# Notebook: a nanobody on a Scardovia wiggsiae response regulator

One aspartate sets the character of this site. It sits among phenylalanines and leucines, with a lysine close by, so a binder has to satisfy charge and grease within the same small patch. The target is a response regulator transcription factor from Scardovia wiggsiae, and the chain used here may be only one domain of it. The binder is a nanobody. Every structure and every binding outcome below was computed, not measured, and would need experiments to confirm it.

Target sequence: MQLGALHGGGGVFLTPNLVSLVLKNGIRTSSRQYNIKHIQDLFDSLTLKELQIVHFIADGLSNKVIAEKLFITYSSVRRDISKILRKLHMHSRAEIISNWYKANLDL

Starting nanobody sequence: EVQLVESGGGLVQAGGSLRLSCAASGSTFGIKIVGWYRQAPGKQRVVVASIFRGTGTDYSNSVKGRFTISRDNAKNTVYLQMNSLKPEDTAVYYCWLYKSVNDEYWGQGTQVTVSS

Modelled complex:
Amino acid sequence: MQLGALHGGGGVFLTPNLVSLVLKNGIRTSSRQYNIKHIQDLFDSLTLKELQIVHFIADGLSNKVIAEKLFITYSSVRRDISKILRKLHMHSRAEIISNWYKANLDL
Amino acid sequence: EVQLVESGGGLVQAGGSLRLSCAASGSTFGIKIVGWYRQAPGKQRVVVASIFRGTGTDYSNSVKGRFTISRDNAKNTVYLQMNSLKPEDTAVYYCWLYKSVNDEYWGQGTQVTVSS
Repeated sequence: MQLGALHGGGGVFLTPNLVSLVLKNGIRTSSRQYNIKHIQDLFDSLTLKELQIVHFIADGLSNKVIAEKLFITYSSVRRDISKILRKLHMHSRAEIISNWYKANLDL
Repeated sequence: EVQLVESGGGLVQAGGSLRLSCAASGSTFGIKIVGWYRQAPGKQRVVVASIFRGTGTDYSNSVKGRFTISRDNAKNTVYLQMNSLKPEDTAVYYCWLYKSVNDEYWGQGTQVTVSS
């Protein structure tokens, strides 16, 4: 059900944003489909708050601005990002951004 | 510029239901996240439900299974269906639309009070 809803009920047209995502990941097409599903499953394990933090990270927001948008402290954001990294088996903010783009080809 | 007007709040008995509406006026082109936050007395505002661009909906654990966020693009309106309400759900509920770091919109808030 989520996958059908994820694609907006049908066909996907290549928008400028989607074209950019495809170009970033185009060189790994055969292993990419396997990795994409695994990465999507990892992102699906996040709580609502954690997923919202990931969206803000992908949009380039600093930890300070993220804290403001969620009405929490800077320290709380740092702790939440550490938890997100552990859940995703990732090691840096940059790795979250990279894998987010790999996982969101239908944007 | 986008203006948001919430409605549908009120007093309801525990176990009851309410449907909140958030009507957007102006262009909502480029909105990345649509959400409902709530702020209980003496507590910080927290997100309870969001629609992320491209498809995804998600809910806080405290409301999962009881609340449903939805969007009607033709009416430019966001809804929060709240079922099986508990006294702990008592809060001011805010509609929120996010385009970018400097381009977000909040409604004025609508009070929901759940009596035991």

Numbering runs sequentially along each chain as shown, so the nanobody's numbers do not follow an antibody scheme.

The aspartate is the target's D59. In the starting pose, binder K32 (CDR1) formed a salt bridge with it, and binder Y98 (CDR3) hydrogen-bonded to it while its ring lay against the target's F56 and K69. Binder E104 paired with K69. Binder F52 (CDR2) covered the target's L48, L51, Q52 and H55, while framework residues Y37, R45 and W106 packed against its F71. Each design below was made from the best one so far, called the parent.

## 1. I33S

The change was in CDR1, where the parent's I33 packed against the target's H55.

The effect of I33S on binding was predicted to be negative, and the parent stayed. The model could not place S33 with confidence. Serine is much smaller than isoleucine and offers little nonpolar surface, so weaker cover over H55 is a plausible reason.

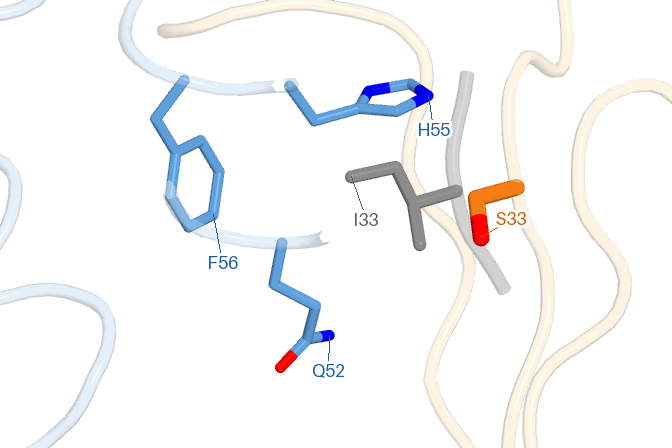
Close-up of I33S, with the old side chain in gray, the new one in orange and the target's Q52, H55 and F56 in blue. In every panel, a dashed line is a polar contact in that particular model; the text follows the consensus of the predictions, so the two can differ.

## 2. T55S and Y98V

T55, in CDR2, made only slight contact with the target's H7. Y98, in CDR3, packed on the target's F56 and K69 and hydrogen-bonded to D59.

As a result of T55S and Y98V together, affinity toward the target was predicted to be lost by a wide margin. The parent was kept. Neither new side chain had a dependable position. Valine has no ring and no hydroxyl, so it could not replace what Y98 had offered, though the pairing leaves the blame unassigned.

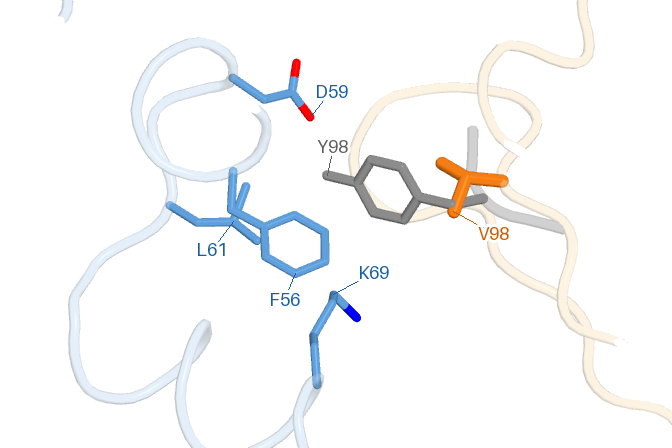
Close-up of Y98V, laid onto the earlier design's pose, with the target's F56, D59, L61 and K69.

## 3. Y59T and Y98T

Y59, at the end of CDR2, only grazed the target's L48. Y98 again held F56, K69 and D59.

Provided Y59T and Y98T were both present, the binder's hold on the target was predicted to loosen greatly, so the parent did not change. The pose was too uncertain to read contacts for either threonine. Threonine does carry a hydroxyl, but it lacks the aromatic ring that had covered F56, which may be why it was a poor stand-in at 98. The share owed to Y59T is unknown.

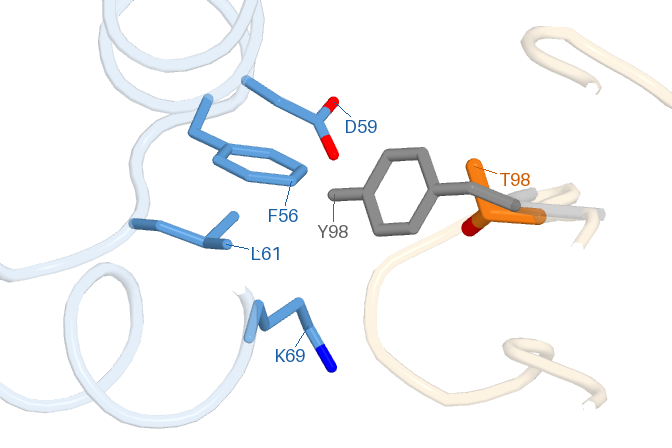
Close-up of Y98T, laid onto the earlier design's pose, with the target's F56, D59, L61 and K69.

## 4. S50P and Y98N

S50, in CDR2, hydrogen-bonded to the target's Q52. Y98 was the same aromatic contact as before.

Logged S50P with Y98N. Predicted affinity for the target: much worsened, with the parent retained. Neither replacement could be located reliably. Proline has no side-chain hydroxyl to offer Q52, and asparagine is polar but has no ring for F56; either loss could have contributed.

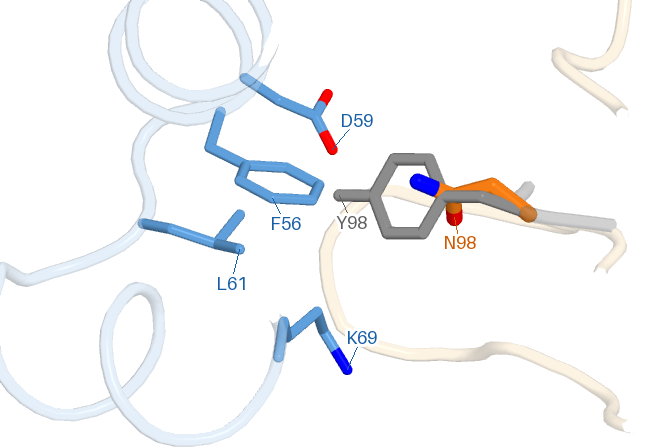
Close-up of Y98N, laid onto the earlier design's pose, with the target's F56, D59, L61 and K69.

## 5. G56L

G56, in CDR2, had no lasting contact with the target, so this change asked whether a larger nonpolar side chain would find one.

The effect of G56L on binding was predicted to be neutral, and the parent stayed in place. L56 came only marginally close to the target's L51 and L107. Such thin contact probably explains why the added bulk made so little difference.

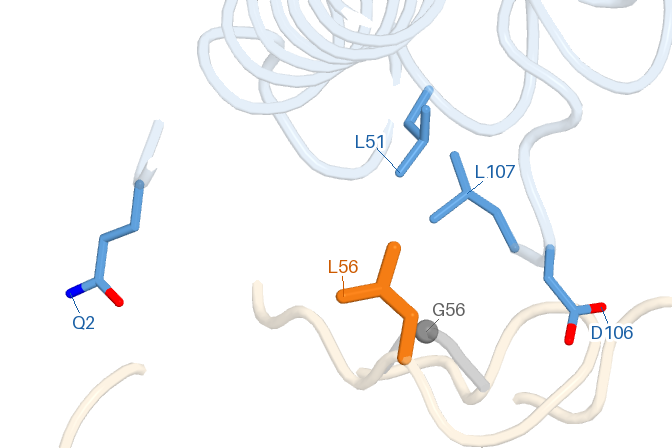
Close-up of G56L, with the target's Q2, L51, D106 and L107.

## 6. F52L

F52 was the broad CDR2 contact, its ring lying over the target's L48, L51, Q52 and H55.

As a result of F52L, affinity toward the target was predicted to be lost, and the parent was not replaced. L52 had no settled position in the model. Leucine is nonpolar too, but smaller and without the ring, so it may have covered less of this surface; with the pose unsettled, that remains tentative.

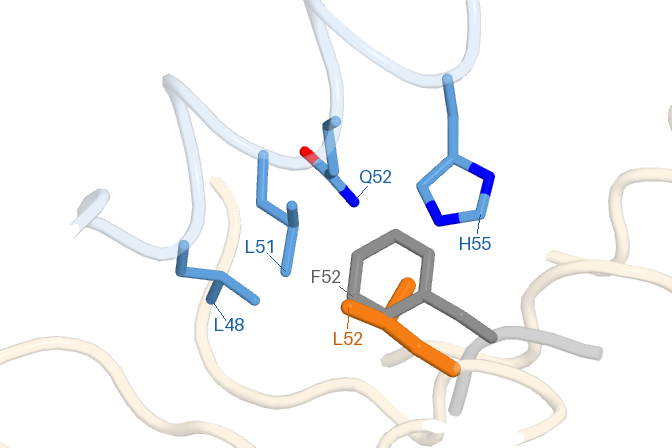
Close-up of F52L, with the target's L48, L51, Q52 and H55.

## 7. D58V

D58, in CDR2, packed against the target's L48, an acidic side chain set beside a greasy one.

Provided D58V was present, the binder's hold on the target was predicted to tighten. This design became the new parent. V58 packed on the same leucine, L48. The likely reason is polarity: valine can rest against a nonpolar neighbor without a charge being pulled away from water.

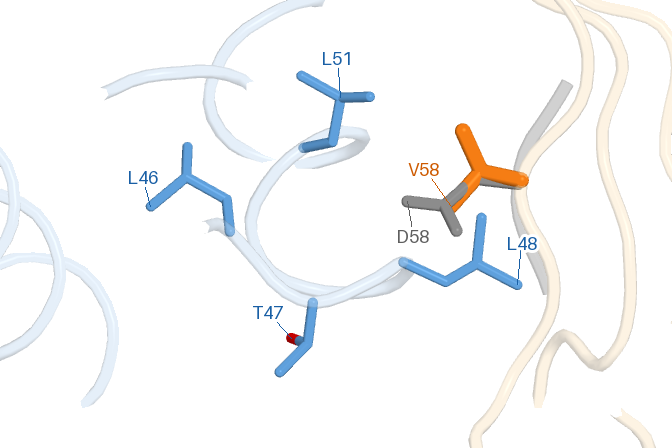
Close-up of D58V, with the target's L46, T47, L48 and L51.

## 8. Y98W and S100F

In the new parent, Y98 packed on the target's F56, D59 and K69 and kept its hydrogen bond to D59. S100, nearby in CDR3, made only slight contact with D59.

Logged Y98W with S100F. Predicted affinity for the target: much worsened, so the D58V parent was kept. W98 still hydrogen-bonded to D59 and packed on F56, L61 and K69, while F100 gained nothing firm. Elsewhere, binder W96 lost its packing on the target's Q52, and V101 lost its backbone hydrogen bond to K69. Two larger side chains may have disturbed the loop, but the model does not separate them.

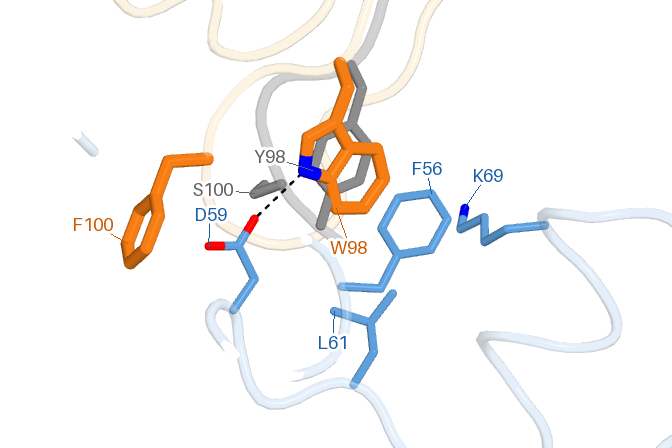
Close-up of Y98W and S100F, with the target's F56, D59, L61 and K69.

## 9. Y59F and Y98L

Y59 touched the target's L48 only lightly. Y98 held F56, D59 and K69 as in the previous comparison.

The effect of Y59F and Y98L on binding was predicted to be strongly negative, leaving the parent as it was. Neither new side chain was placed confidently. Leucine keeps some greasy bulk at 98 but can neither stack a ring nor hydrogen-bond to D59, which fits the loss without proving its source.

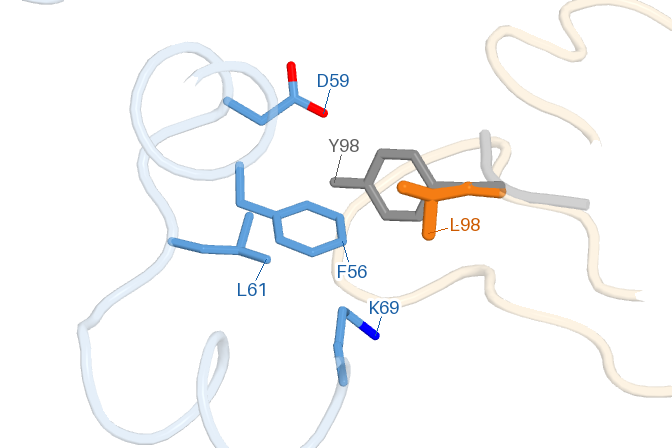
Close-up of Y98L, laid onto the earlier design's pose, with the target's F56, D59, L61 and K69.

## 10. G54S and V101R

G54, in CDR2, was only just within reach of the target's L107. V101, in CDR3, packed on the target's L61, and its backbone hydrogen-bonded to K69.

As a result of G54S and V101R together, affinity toward the target was predicted to be gained, and both changes were carried into a new parent. S54 hydrogen-bonded to the target's H55 and packed on its W100, and neighboring T55 also came to rest on W100. R101 kept the packing on L61 and the backbone bond to K69. Serine's hydroxyl gave position 54 a polar group that glycine lacks, a possible source of the gain, although the changes were not tested apart.

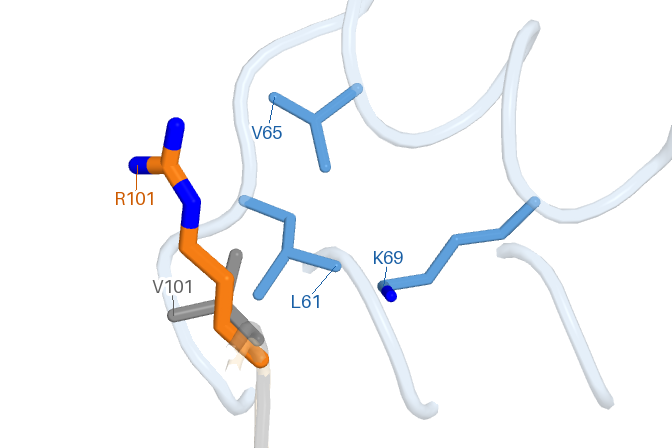
Close-up of V101R, with the target's L61, V65 and K69.

## 11. Y98F and S100R

This design removed only the hydroxyl from Y98, whose ring packed on the target's F56, D59 and K69. S100 still had just a faint contact with D59.

Provided Y98F and S100R were present, the binder's hold on the target was predicted to loosen, and the parent remained. F98 kept all the packing but lost the hydrogen bond to D59. R100 made no firm contact, while R101 picked up a backbone hydrogen bond to D59 and a side-chain one to the backbone of G60. The missing hydroxyl is a reasonable suspect, with S100R not excluded.

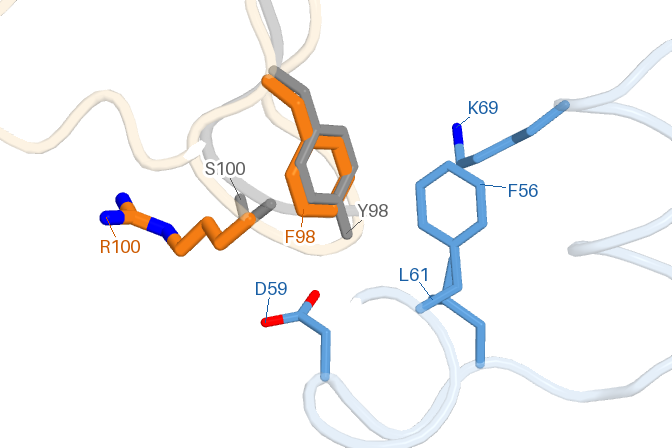
Close-up of Y98F and S100R, with the target's F56, D59, L61 and K69.

## 12. S54G and R101G

Here S54, which hydrogen-bonded to the target's H55 and packed on W100, went back to glycine. R101, which packed on L61, became glycine as well.

Logged S54G with R101G. Predicted affinity for the target: maintained, and the parent was kept. G54 had no lasting contact, T55 came away from W100, and G101 retained only the backbone hydrogen bond to K69. That bond does not depend on a side chain, which may be part of why so little changed. The result also suggests that the contacts gained at 54 and 101 were worth only a modest amount.

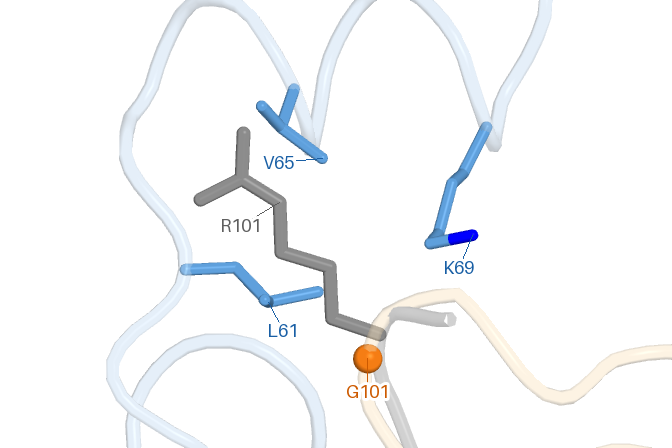
Close-up of R101G, with the target's L61, V65 and K69.

## 13. I33V and S100G

I33 packed on the target's H55, and S100 sat at the margin of D59.

The effect of I33V and S100G on binding was predicted to be neutral, so the parent stood. V33 still packed on H55, and G100 touched D59 as lightly as serine had. Binder V47 lost its packing on Q52, and Y98 its packing on K69. Valine is close to isoleucine in character, which probably preserved the contact with H55.

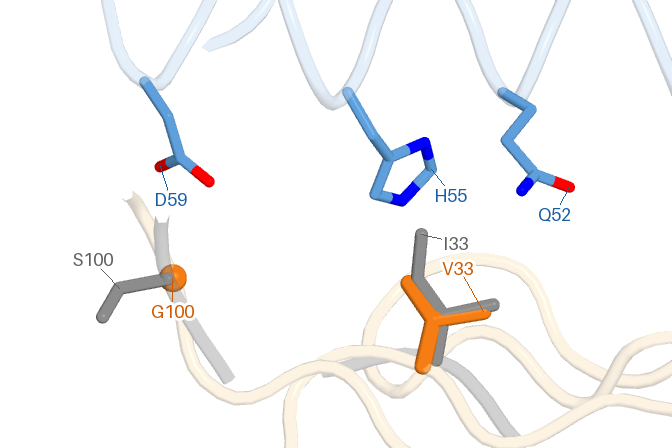
Close-up of I33V and S100G, with the target's Q52, H55 and D59.

## 14. S50T and T55P

S50 hydrogen-bonded to the target's Q52, and T55 packed on its W100.

As a result of S50T and T55P, affinity toward the target was predicted to be neither gained nor lost, and the parent was unchanged. T50 kept the bond to Q52, as its hydroxyl would allow. P55 moved its packing to L51, where V58 joined it, but S54 lost its hydrogen bond to H55. These shifts may have roughly balanced.

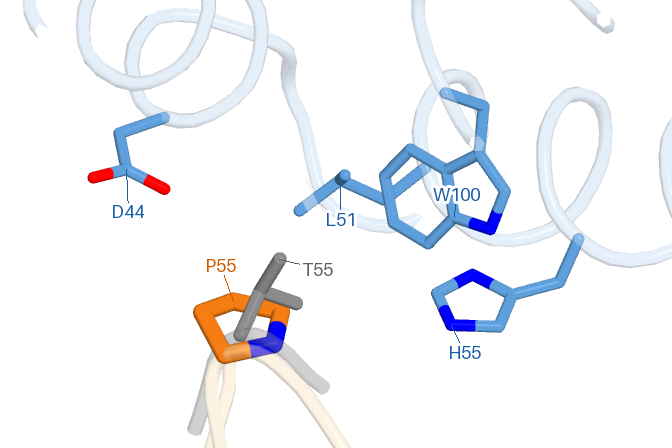
Close-up of T55P, with the target's D44, L51, H55 and W100.

## 15. V58F and S100R

V58 packed on the target's L48. S100 remained a marginal neighbor of D59.

Provided V58F and S100R were present, the binder's hold on the target was predicted to loosen greatly, and the parent was retained. F58 reached L51 as well as L48, and R100 touched D59 no more firmly than serine had. The listed contacts do not explain so large a loss. Phenylalanine may simply be too bulky at 58, but S100R clouds that reading.

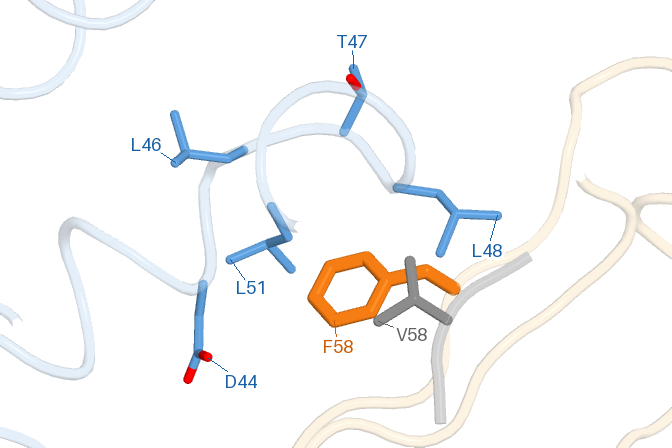
Close-up of V58F and S100R, showing position 58 with the target's D44, L46, T47, L48 and L51.

## 16. K32H and Y98I

Both binder residues that held D59 changed at once: K32, with its salt bridge and packing, and Y98, with its hydrogen bond and ring.

Logged K32H with Y98I. Predicted affinity for the target: much worsened, with no change of parent. Neither H32 nor I98 could be positioned with confidence. Histidine is mostly uncharged at neutral pH, and isoleucine cannot hydrogen-bond through its side chain, so D59 probably lost much of its polar partnership.

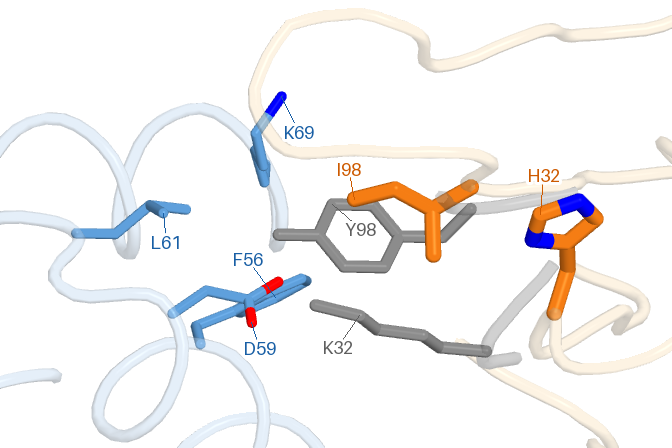
Close-up of Y98I and K32H, laid onto the earlier design's pose, with the target's F56, D59, L61 and K69.

## 17. T55Y and E104D

T55 packed on the target's W100. E104, in CDR3, formed a salt bridge with K69.

The effect of T55Y and E104D on binding was predicted to be positive, and the pair was carried into a new parent. Y55 packed on the target's F43, D44 and L51, and its side chain hydrogen-bonded to D44 and to the backbone of F43 and D44. D104 kept the salt bridge with K69. V47's packing on Q52 and S54's bond to H55 were lost. Tyrosine's ring and hydroxyl offer more than threonine can, so Y55 is the likelier contributor, though E104D was never tested alone.

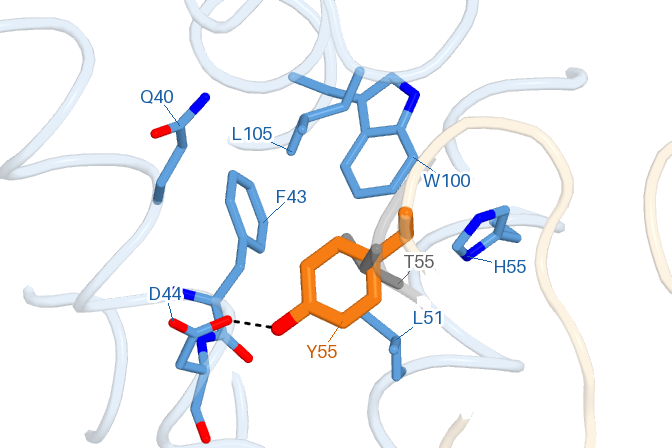
Close-up of T55Y, with the target's Q40, F43, D44, L51, H55, W100 and L105.

## 18. I33T and F52I

I33 packed on the target's H55, and F52 spread over L48, L51, Q52 and H55.

As a result of I33T and F52I, affinity toward the target was predicted to be neither gained nor lost, and the parent stayed. T33 hydrogen-bonded to H55. I52 packed on H55 and W100 but gave up L48, L51 and Q52. K32 added packing on H55 and D59, V58 added L51, and Y55 lost its packing on D44. The new polar contact at 33 may have offset the narrower cover at 52.

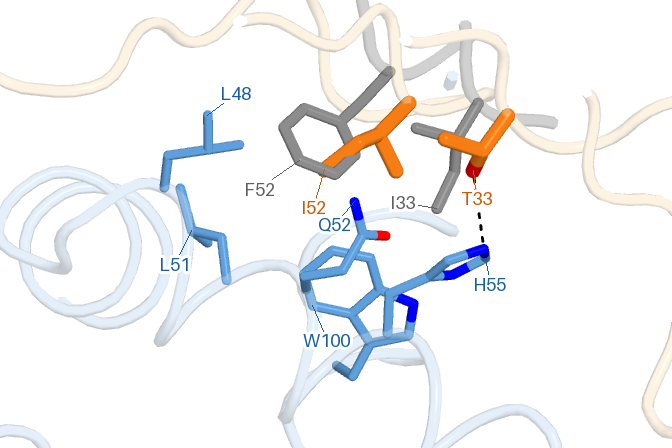
Close-up of F52I and I33T, with the target's L48, L51, Q52, H55 and W100.

## 19. K32Y

K32 formed the salt bridge with the target's D59, and here it changed alone.

Provided K32Y was present, the binder's hold on the target was predicted to loosen greatly, so the parent was kept. Y32 had no lasting contact. Binder R53 formed a salt bridge with D59 instead, but Y55 lost its packing on D44. Tyrosine carries no positive charge for D59, and R53 evidently did not make up the difference in the prediction.

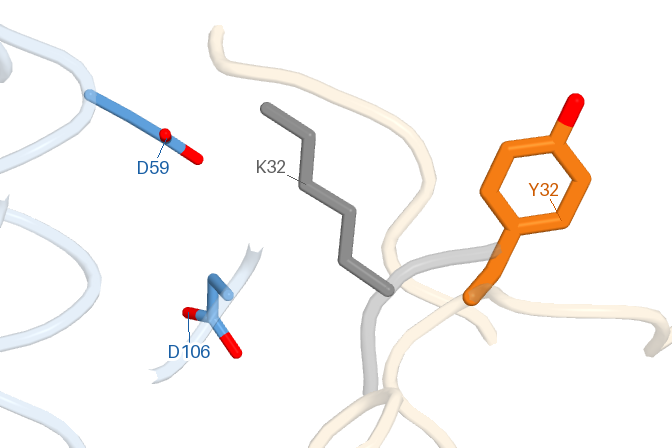
Close-up of K32Y, with the target's D59 and D106.

## The best design

The parent from design 17 finished as the best. It carried G54S, T55Y, D58V, V101R and E104D, and was predicted to bind far better than the starting nanobody. Its modelled interface was only moderately confident.

Final nanobody sequence: EVQLVESGGGLVQAGGSLRLSCAASGSTFGIKIVGWYRQAPGKQRVVVASIFRSYGTVYSNSVKGRFTISRDNAKNTVYLQMNSLKPEDTAVYYCWLYKSRNDDYWGQGTQVTVSS

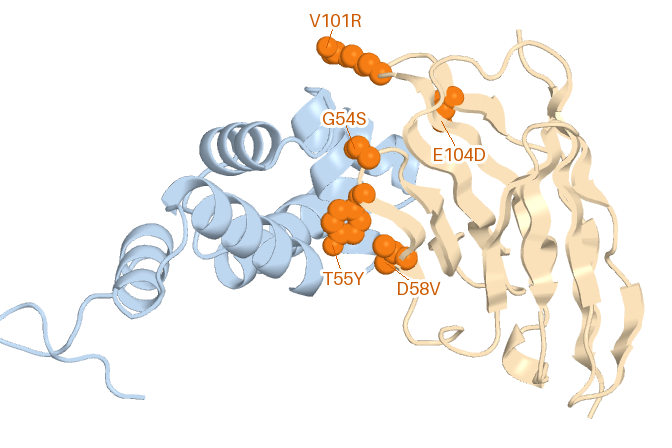
The whole final complex, with the target in pale blue, the binder in pale orange and the side chains that differ from the start as orange spheres.

## What this target wants from a binder

The predictions favor a positive charge at binder position 32, facing the target's D59. Tyrosine there was costly on its own, and histidine appeared only in a design that also lost Y98.

They also favor tyrosine at 98, which combines a ring for F56 with a hydroxyl for D59. Every replacement lost ground, whether small, polar, aliphatic or aromatic. Phenylalanine, the closest mimic, came with the mildest loss. Each was paired with another change, so the pattern is stronger than any single case.

Over the target's L48, position 58 favors a compact nonpolar side chain. Valine improved on aspartate by itself, while phenylalanine did badly in company with S100R. Position 55 seems to suit tyrosine, which can reach F43, D44 and L51, though that gain was shared with E104D. An acid at 104 kept its partnership with K69 at either length.

Against H55, position 33 accepted valine or threonine in paired designs, but serine alone was unfavorable. Position 52 is less clear: phenylalanine gave the broadest cover and leucine alone was worse, yet isoleucine held level alongside I33T. A hydroxyl at 50 suits Q52, and proline there fell only in a design that also lost Y98.

The changes at 54 and 101 deserve modest expectations, since adding them together helped but reversing them together cost little. What the predictions most advise against is giving up the charge at 32 or the tyrosine at 98, and placing an acid against L48.